The target is a CAP domain-containing protein from Protofrankia: MDQRLEQGPEAVRLGQDRRRDPRDPRRLLPANQRLRTLAAQRHSEDMAANSYMDHVSLDGRTMTDRATASGYRYRMLGENVAAGQNSPAEVMDGWMNSPGHRRNILNGEFTQIGVGYARGGSYGIYWTQVFGTPA

The starting binder is an antibody Fv: VH: QVQLQESGPGLVKPSETLSLTCTVSGGSISGHRLNWIRQPPGKGLEWIGYIYPSGSTKYNPSLKSRVSISTDTSKNQFSLKLSSVTAADTAVYYCVRFGYGGGGNFLLGGGEAEFIWGQGTMVTVSS VL: DIQLTQSPSFLSASVGDRVTITCRASQGIFDELAWYQQKPGKAPNLLIYAADSLESGVPSRFSGSGSGTEFTLTISSLQPEDFATYYCQQYYTAWWTFGQGTKLEIK

Here is the predicted structure of the unmutated complex.
């Protein structure tokens, strides 16, 4: 039995493919989707744990470093971050009302997305979107 | 309105330690990347390094062995020490608070950056 | 580190001219580029952040464009007070880097 433990249905994870039986380890597409979601989730956790909000991690890693470290293979990459919003709808509304963030979300060249969030830190909750075009 | 002000001795002798403090008013250092930048007379700008108030630092590799950046959160200040100075370290020194977002809505993206510069302070290294 | 190369290094122009300054990055920096104006004896003054976003209080004759590795600063109608040195700066990586500067003289 695959030991995949899913978060509750309240968790919003864009771009993650939840197949009924994802036990085939040779499924390239589901693994690549998990890797970009993992990059987004880890960055949100780092920001929350250390009370900062930045595209550059505390150890100096960029979004491309984080994506590469998670094993995500891409041709194009983008990232949105946010802090303080209490729901996916709230953070999406904020991003869509910001021209730079909106450009990432509406960019037709991006065909893949990974999303993560974490509670903690001075702003209470931190959000990351990682956008990609597969290599 | 957030303001940054550099302070410290304007004259430092060779081989000694240059020490500067940046005082932040009208806003907090918490949650922000706190930078030092310098500019030799008639030359371009050089990033020295930063600190997050959590204690995490990053330094320009060309200066790393001689640089220390620290914070004093209770005074809303951060400081630069540069050891073993020479005439090549003569410059105007700037502090810069950097972060993403503003106001009460903390939205980040590739384009939502805030830079707050100090006025700069001239430091001359001379006997 | 990411090297930024400005072009031209020196520019002379007349009041009313349209002026374009370019900045090229040695690797992609997305839109994490800022432009500054610096007058003699003064701190750098932020004009543009995020490649194309105008800082509050900066005159609308200034504009920025570009992404990836190629960026431009444009002054649509040069004014006498625009005599200064202009710098680009990338903030995509932890290690900030600046262009070498473009000195703009008004004829």
């Amino acid at each position: 039995m695959d030991q995949r433990l899913e978060q509750g249905p309240e968790a919003v994870r864009l771009g993650q493919d939840r197949r009924r039986d994802p036990r085939d380890p040779r499924r390239l597409l589901p693994a690549n989707q998990r890797l970009r979601t993992l990059a987004a989730q880890r960055h949100s956790e780092d920001m929350a744990a250390n009370s900062y909000m930045d595209h550059v991690s505390l150890d100096g890693r960029t979004m491309t470093d984080r994506a590469t470290a998670s094993g995500y293979r891409y041709r194009m990459l983008g990232e949105n971050v946010a802090a303080g919003q209490n729901s996916p709808a709230e953070v999406m509304d904020g991003w869509m009302n910001s021209p730079g963030h909106r450009r990432n979300i509406l960019n037709g060249e991006f065909t893949q997305i990974g999303v993560g969030y974490a509670r903690g830190g001075s702003y209470g909750i931190y959000w990351t979107q990682v956008f990609g075009t597969p290599a | 309105q957030v303001q940054l002000q550099e302070s410290g001795p304007g004259l430092v002798k060779p081989s000694e330690t240059l020490s500067l403090t940046c005082t932040v008013s009208g806003g907090s250092i918490s949650g922000h990347r706190l930078n030092w930048i310098r500019q030799p007379p008639g030359k371009g700008l050089e990033w020295i390094g930063y600190i997050y108030p959590s204690g995490s630092t990053k330094y320009n590799p060309s200066l790393k062995s001689r640089v220390s950046i620290s914070t004093d959160t209770s005074k809303n200040q951060f400081s630069l020490k540069l050891s073993s100075v020479t005439a090549a370290d003569t410059a105007v020194y700037y502090c810069v608070r950097f972060g993403y977002g503003g106001g009460g809505n903390f939205l980040l993206g590739g384009g939502e950056a805030e830079f707050i510069w100090g006025q700069g302070t001239m430091v001359t290294v001379s006997s | 580190d990411i090297q930024l190369t400005q072009s031209p290094s020196f520019l002379s122009a007349s009041v009313g001219d349209r002026v374009t300054i370019t900045c090229r990055a040695s690797q992609g920096i997305f839109d994490e580029l800022a432009w500054y104006q610096q007058k003699p004896g003064k701190a750098p003054n932020l004009l543009i952040y995020a490649a194309d976003s105008l800082e509050s209080g900066v005159p609308s004759r200034f504009s920025g464009s570009g992404s990836g590795t190629e960026f431009t600063l444009t002054i649509s109608s040069l004014q006498p007070e625009d005599f200064a040195t202009y710098y680009c700066q990338q903030y995509y990586t932890a290690w900030w880097t600046f262009g070498q500067g473009t000195k703009l003289e008004i004829k």

The site is largely made of target loops. The heavy chain meets target Tyr52, Asp54, His55, Val56 and Leu58, and reaches Ser98 and Tyr123, while the light chain covers target Thr62, Met63, Thr64, Leu77 and Arg103. Binder residues are marked VH or VL, and all others are the target's. Numbering runs sequentially along each chain. Every structure here is modelled, and every verdict on binding comes from a calculation rather than an experiment.

What happens when VH Gly31Asn in CDR-H1 is paired with VL Ser53Phe in CDR-L2? The candidate is predicted to bind more tightly than the start, and both substitutions are kept. VH Gly31 only grazes target Ser51, whereas the asparagine hydrogen-bonds to Ser122 and rests against Tyr123. VL Ser53 has no steady partner, but the phenylalanine ring lies against the helical target residues Pro99, Gly100 and Arg103. VH Lys58 also gains a hydrogen bond to the Asp59 backbone. Either substitution, or both, could explain the gain.

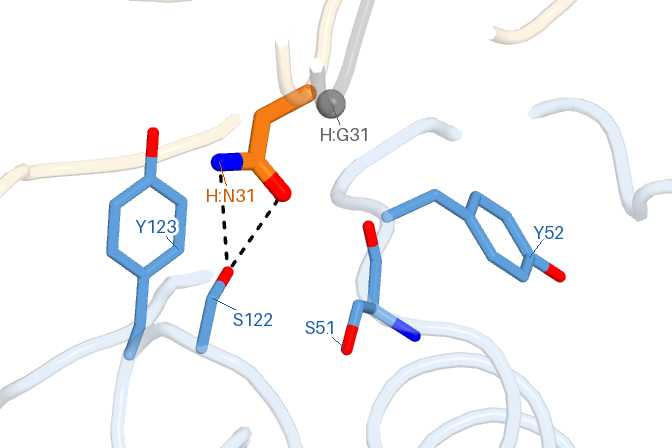
VH Gly31Asn, with the old residue in gray, the new in orange, and target Ser51, Tyr52, Ser122 and Tyr123 in blue. Only one of the repeated predictions is pictured each time, with dashes for its possible hydrogen bonds; the text follows the consensus of the predictions, so the two can differ.

How does VH Leu108Arg in CDR-H3 fare? It is favored by the calculation and joins the best design so far. The leucine only brushes target Met53 and His101. The arginine forms a salt bridge with Glu90, so its reach and positive charge plausibly help. VH Tyr52 also picks up packing against target Asp54.

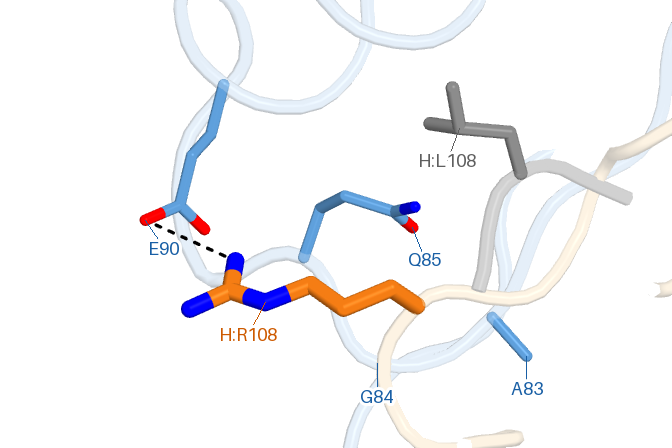
VH Leu108Arg near target Ala83, Gly84, Gln85 and Glu90, with the old binder laid onto the new pose.

What about VH Tyr52Trp in CDR-H2 with VH Phe106Asn in CDR-H3? This candidate is superior by the score, and both substitutions carry forward. The tryptophan covers target Tyr52, Asp54 and Leu58 as the tyrosine does, though without its hydrogen bond to Asp54. The asparagine gives up the phenylalanine's contact with Tyr123. Meanwhile, VH Gly110 gains a backbone-to-backbone hydrogen bond with Val81, in a target strand. That bond or the broader ring may outweigh the losses.

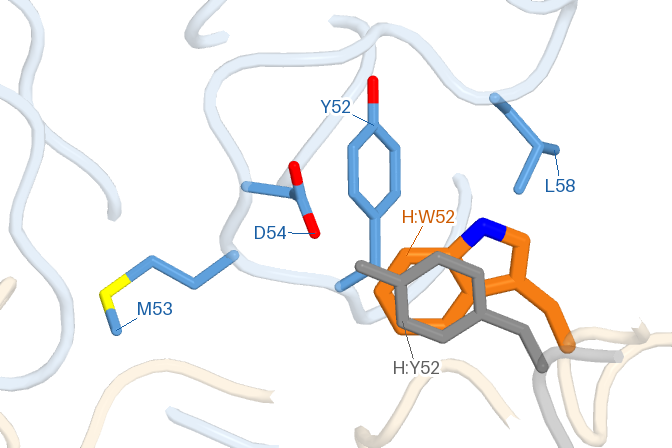
VH Tyr52Trp beside target Tyr52, Met53, Asp54 and Leu58.

What comes of VH Ser56Arg in CDR-H2 plus VL Phe30Leu in CDR-L1? The pair is predicted to bind more weakly than the best design so far and is dropped. The arginine merely repeats the serine's packing and hydrogen bond with target Leu58. The leucine keeps Met63 but loses the phenylalanine's contact with Leu77, and VL Tyr92 loses its contacts with Met63 and the Thr64 backbone. This hydrophobic patch may need the larger ring.

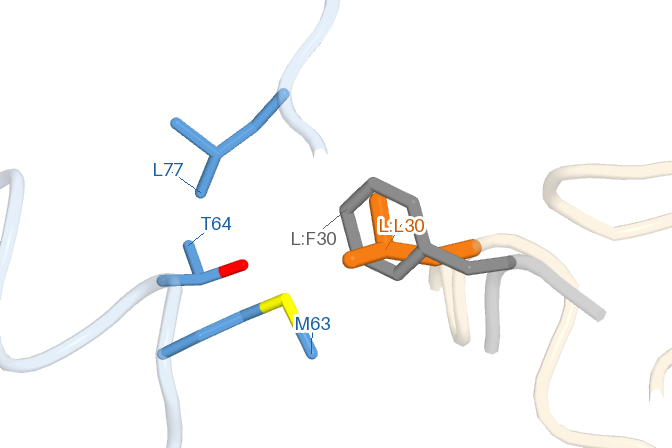
VL Phe30Leu beside target Met63, Thr64 and Leu77.

What does VH Arg33Trp do in CDR-H1? It is strongly disfavored by the calculation and is set aside. The arginine forms a salt bridge with target Asp54, which a bulky, neutral tryptophan cannot supply. That is a likely cause, although the candidate cannot be placed reliably on the target, so its contacts are unknown.

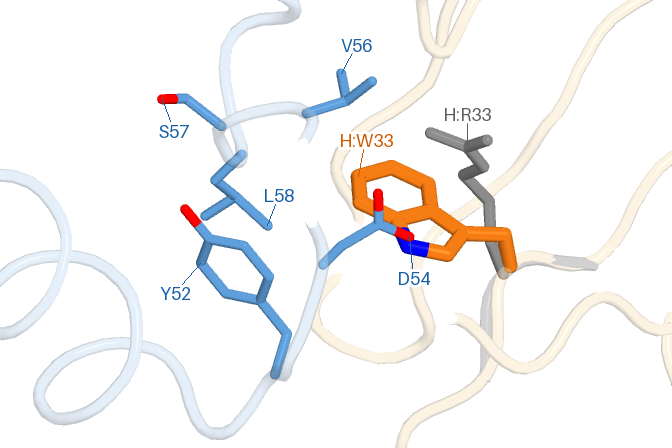
VH Arg33Trp laid onto the earlier pose, with target Tyr52, Asp54, Val56, Ser57 and Leu58.

And VH Arg33Ala, together with VL Phe53His? This candidate is far inferior by the score and is discarded. Again, no trustworthy pose emerges. Alanine cannot pair with target Asp54, and histidine replaces the ring lying on Pro99, Gly100 and Arg103. The effects cannot be separated, but poor results with both a large and a small neutral residue at VH 33 suggest that the charge matters.

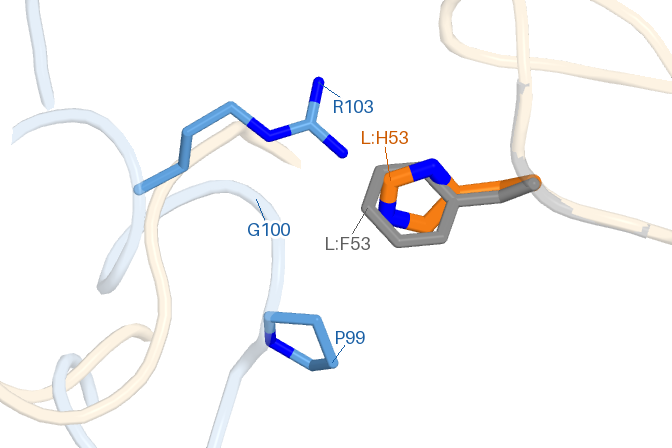
VL Phe53His laid onto the earlier pose, with target Pro99, Gly100 and Arg103.

How do VH Phe98Leu in CDR-H3 and VL Tyr92Asp in CDR-L3 perform together? They are disfavored by the calculation, and neither is kept. Both side chains at VH 98 only skim target Asp54. VL Tyr92 hydrogen-bonds to Thr62 and Thr64 and packs against Thr62 and Met63, whereas the short aspartate hardly reaches Val56 and Thr62. The pose shifts, and VH Gly110 loses its backbone hydrogen bonds to Val81 and His101. Either substitution could be responsible.

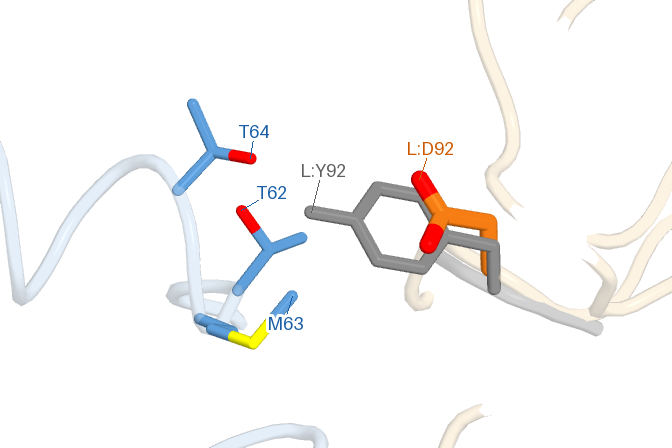
VL Tyr92Asp beside target Thr62, Met63 and Thr64.

What if VH Trp52Lys comes with VH Gly109Val in CDR-H3? The candidate is predicted to bind much more weakly and goes no further. The lysine hydrogen-bonds to the backbone of target Val56 and Ser57 but gives up the tryptophan's packing on Tyr52, Asp54 and Leu58. The valine trades glycine's faint contacts for packing on His101, and VH Leu107 meets Gln85. These gains may be too little to replace an aromatic surface, or the branched valine may strain the loop.

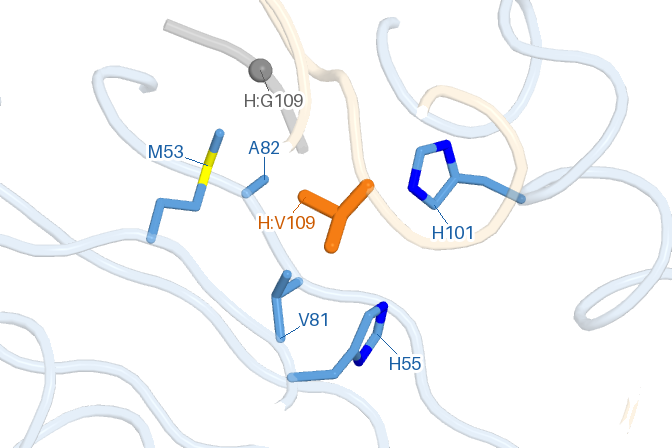
VH Gly109Val near target Met53, His55, Val81, Ala82 and His101, with the old binder laid onto the new pose.

Where does VH Gly109Ala with VL Phe53Val land? It is inferior by the score, so the best design so far stands. The alanine packs against target Tyr123, its backbone hydrogen-bonds to Ala83 and Gln85, and VH Glu112 settles against Ser98. The valine, however, retains only Pro99, losing Gly100 and Arg103. Reduced coverage of that helix may cost more than CDR-H3 gains.

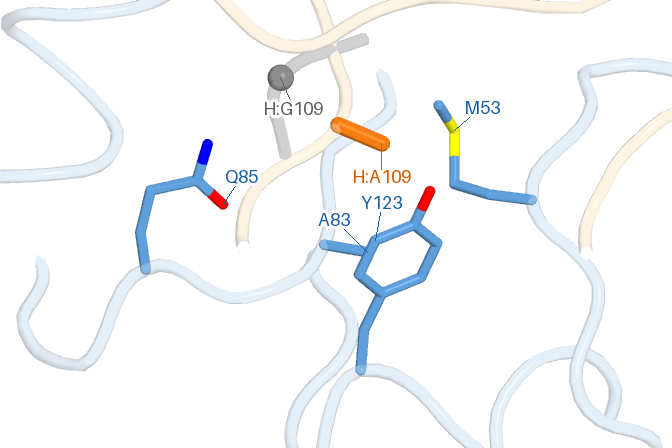
VH Gly109Ala beside target Met53, Ala83, Gln85 and Tyr123.

What is the effect of VL Thr93Gly and VL Ala94Gly in CDR-L3? The calculation disfavors the pair, and it is dropped. The threonine's packing on target Thr62 fades to a light touch, while the alanine has little contact to lose. VH Gly110 also loses its bonds to Val81 and His101. Adjacent glycines may loosen the loop enough to disturb the neighboring CDR-H3.

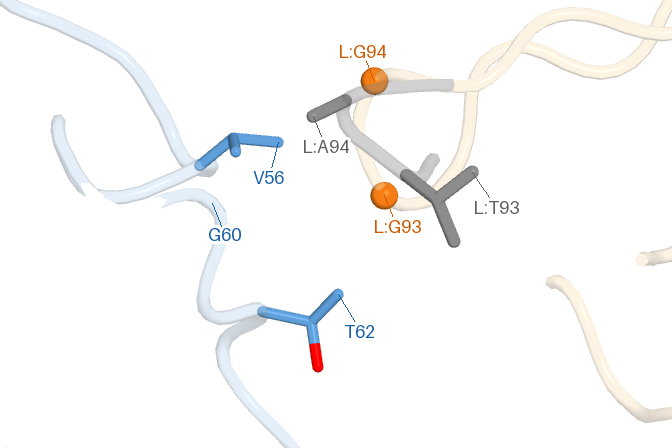
VL Thr93Gly and VL Ala94Gly beside target Val56, Gly60 and Thr62.

How does CDR-H3 take VH Arg108Phe with VH Glu112Asp? Weaker binding is predicted, and neither is adopted. In the best design so far, the arginine no longer bridges to target Glu90 and only grazes Ala83, Gln85 and Tyr123; the phenylalanine finds no steady partner. The aspartate hydrogen-bonds to Ser98, which the glutamate just brushes, but VH Gly110 loses its bond to Val81. The cost may lie in how the loop sits.

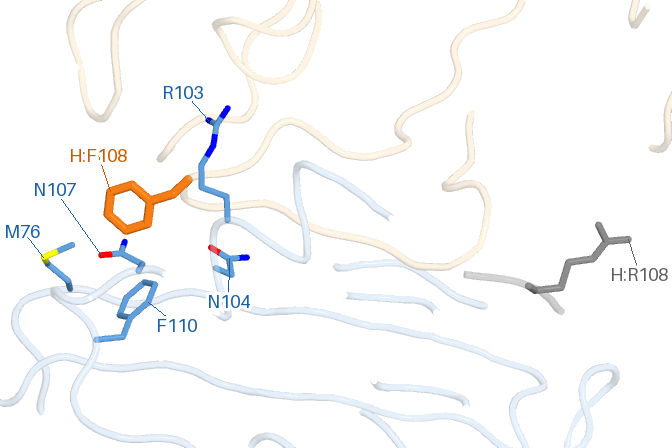
VH Arg108Phe with target Met76, Arg103, Asn104, Asn107 and Phe110, the old binder laid onto the new pose.

What does VH Phe98Leu do alone? It is far inferior by the score and is rejected. Either side chain makes only marginal contact with target Asp54. Yet VH Gly110 loses its bonds to Val81 and His101, while VH Leu107 meets Ala82 and the VH Arg108 backbone bonds to His101. The phenylalanine probably supports the shape of CDR-H3. Since this substitution does worse alone than with VL Tyr92Asp, that earlier loss cannot be pinned on the aspartate.

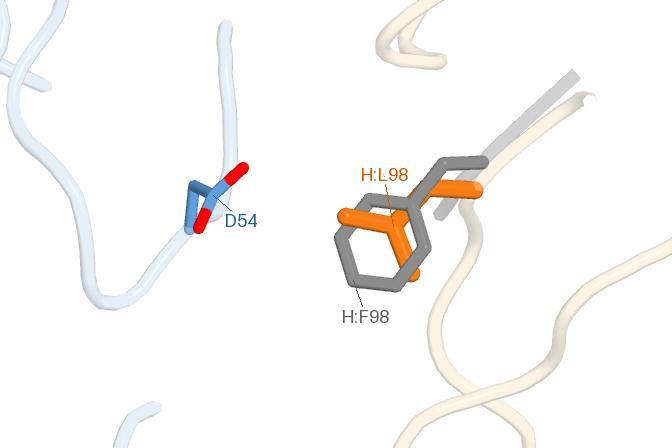
VH Phe98Leu beside target Asp54.

What happens when the reversion VH Trp52Tyr accompanies VH Gly110Ala? The candidate is predicted to bind more weakly and is not kept. The tyrosine preserves the packing and restores the hydrogen bond to target Asp54. The alanine holds the backbone bond to His101 but loses the one to Val81. Glycine may allow a conformation that reaches the strand, though the smaller ring at VH 52 could also contribute.

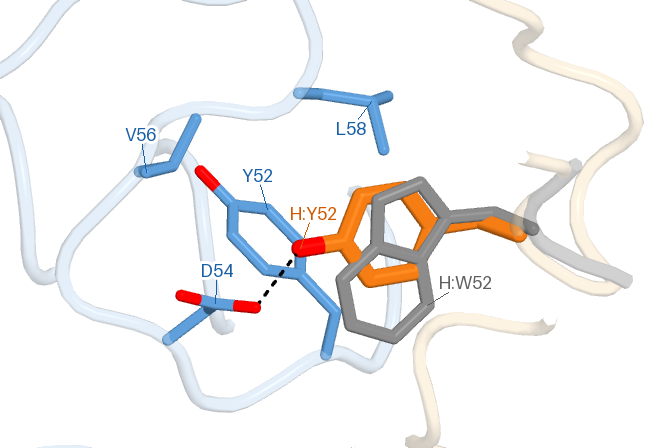
VH Trp52Tyr beside target Tyr52, Asp54, Val56 and Leu58.

What about two lysines, VH Asn31Lys and VH Phe98Lys? They are disfavored by the calculation and left behind. VH Lys31 still rests on target Tyr123 but lacks the hydrogen bond to Ser122, and VH Lys98 has no stable target contact. The pose shifts: VH Tyr100 moves from Asp54 and His55 to Met53, and VH Gly110 lets go of Val81. New CDR-H3 backbone bonds to Ser98 and His101 apparently do not compensate.

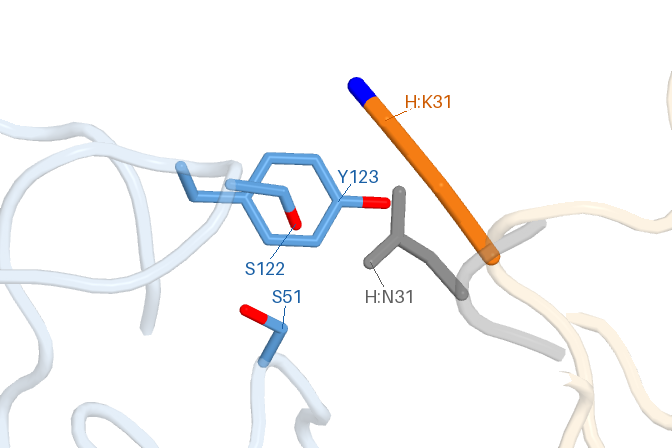
VH Asn31Lys beside target Ser51, Ser122 and Tyr123.

How do VH Tyr50Ile in CDR-H2 and VH Tyr100Leu in CDR-H3 fare? The candidate is inferior by the score, and both tyrosines stay. The leucine keeps the packing on target Asp54 and His55 and adds Met53, while the isoleucine loses faint contacts with Val56, Leu58 and Gly60. VH Pro53 and VH Leu107 gain packing, but VH Trp52 comes off target Tyr52 and Asp54, and VH Ser56 stops packing against Leu58. VH Tyr50 may help position its neighbors.

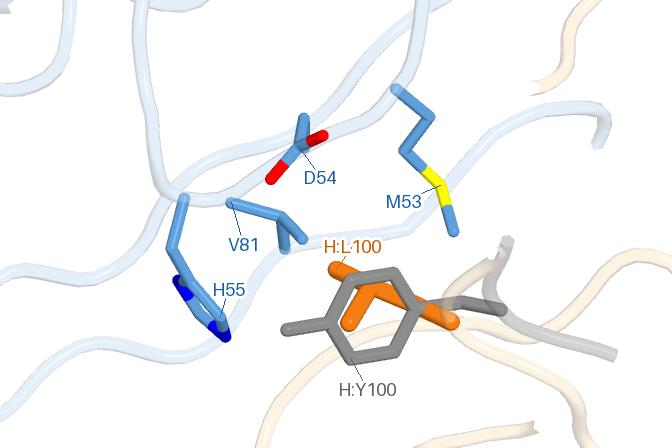
VH Tyr100Leu beside target Met53, Asp54, His55 and Val81.

The best design overall carries VH Gly31Asn, VH Tyr52Trp, VH Phe106Asn, VH Leu108Arg and VL Ser53Phe. It is predicted to bind much more tightly than the start, and its interface is modelled with confidence.

Its sequence is: VH: QVQLQESGPGLVKPSETLSLTCTVSGGSISNHRLNWIRQPPGKGLEWIGYIWPSGSTKYNPSLKSRVSISTDTSKNQFSLKLSSVTAADTAVYYCVRFGYGGGGNNLRGGGEAEFIWGQGTMVTVSS VL: DIQLTQSPSFLSASVGDRVTITCRASQGIFDELAWYQQKPGKAPNLLIYAADFLESGVPSRFSGSGSGTEFTLTISSLQPEDFATYYCQQYYTAWWTFGQGTKLEIK

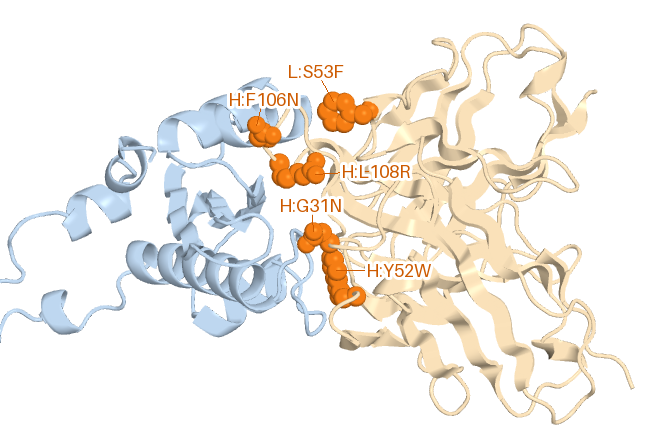
The final complex, with the target in pale blue, the binder in pale orange and the side chains that differ from the start as orange spheres.

Against this target, the predictions favor an arginine at VH 33 to pair with Asp54, flanked by VH Trp52 over target Tyr52 and Leu58 and by VH Tyr100 over His55. They favor aromatic rings on the light chain too: VL Phe30 on Met63 and Leu77, and VL Phe53 on the Pro99 helix, beside the salt bridge from VL Asp52 to Arg103. Side chains able to hydrogen-bond complete the modelled interface, with VH Asn31 at Ser122, VH Ser56 at Leu58, and VL Tyr92 and VL Thr93 around Thr62. Most of these preferences are inferred from paired substitutions.

In CDR-H3, the calculation prefers arginine to leucine at VH 108, and appears to favor a loop that keeps VH Phe98, VH Gly109 and VH Gly110 and lays its backbone against Val81 and His101. The changes to avoid are neutralizing VH 33, shrinking the aromatic side chains and stripping VL 93 and 94 to glycine. Even a residue that scarcely meets the target can matter greatly to predicted binding, and added contacts do not guarantee a better result.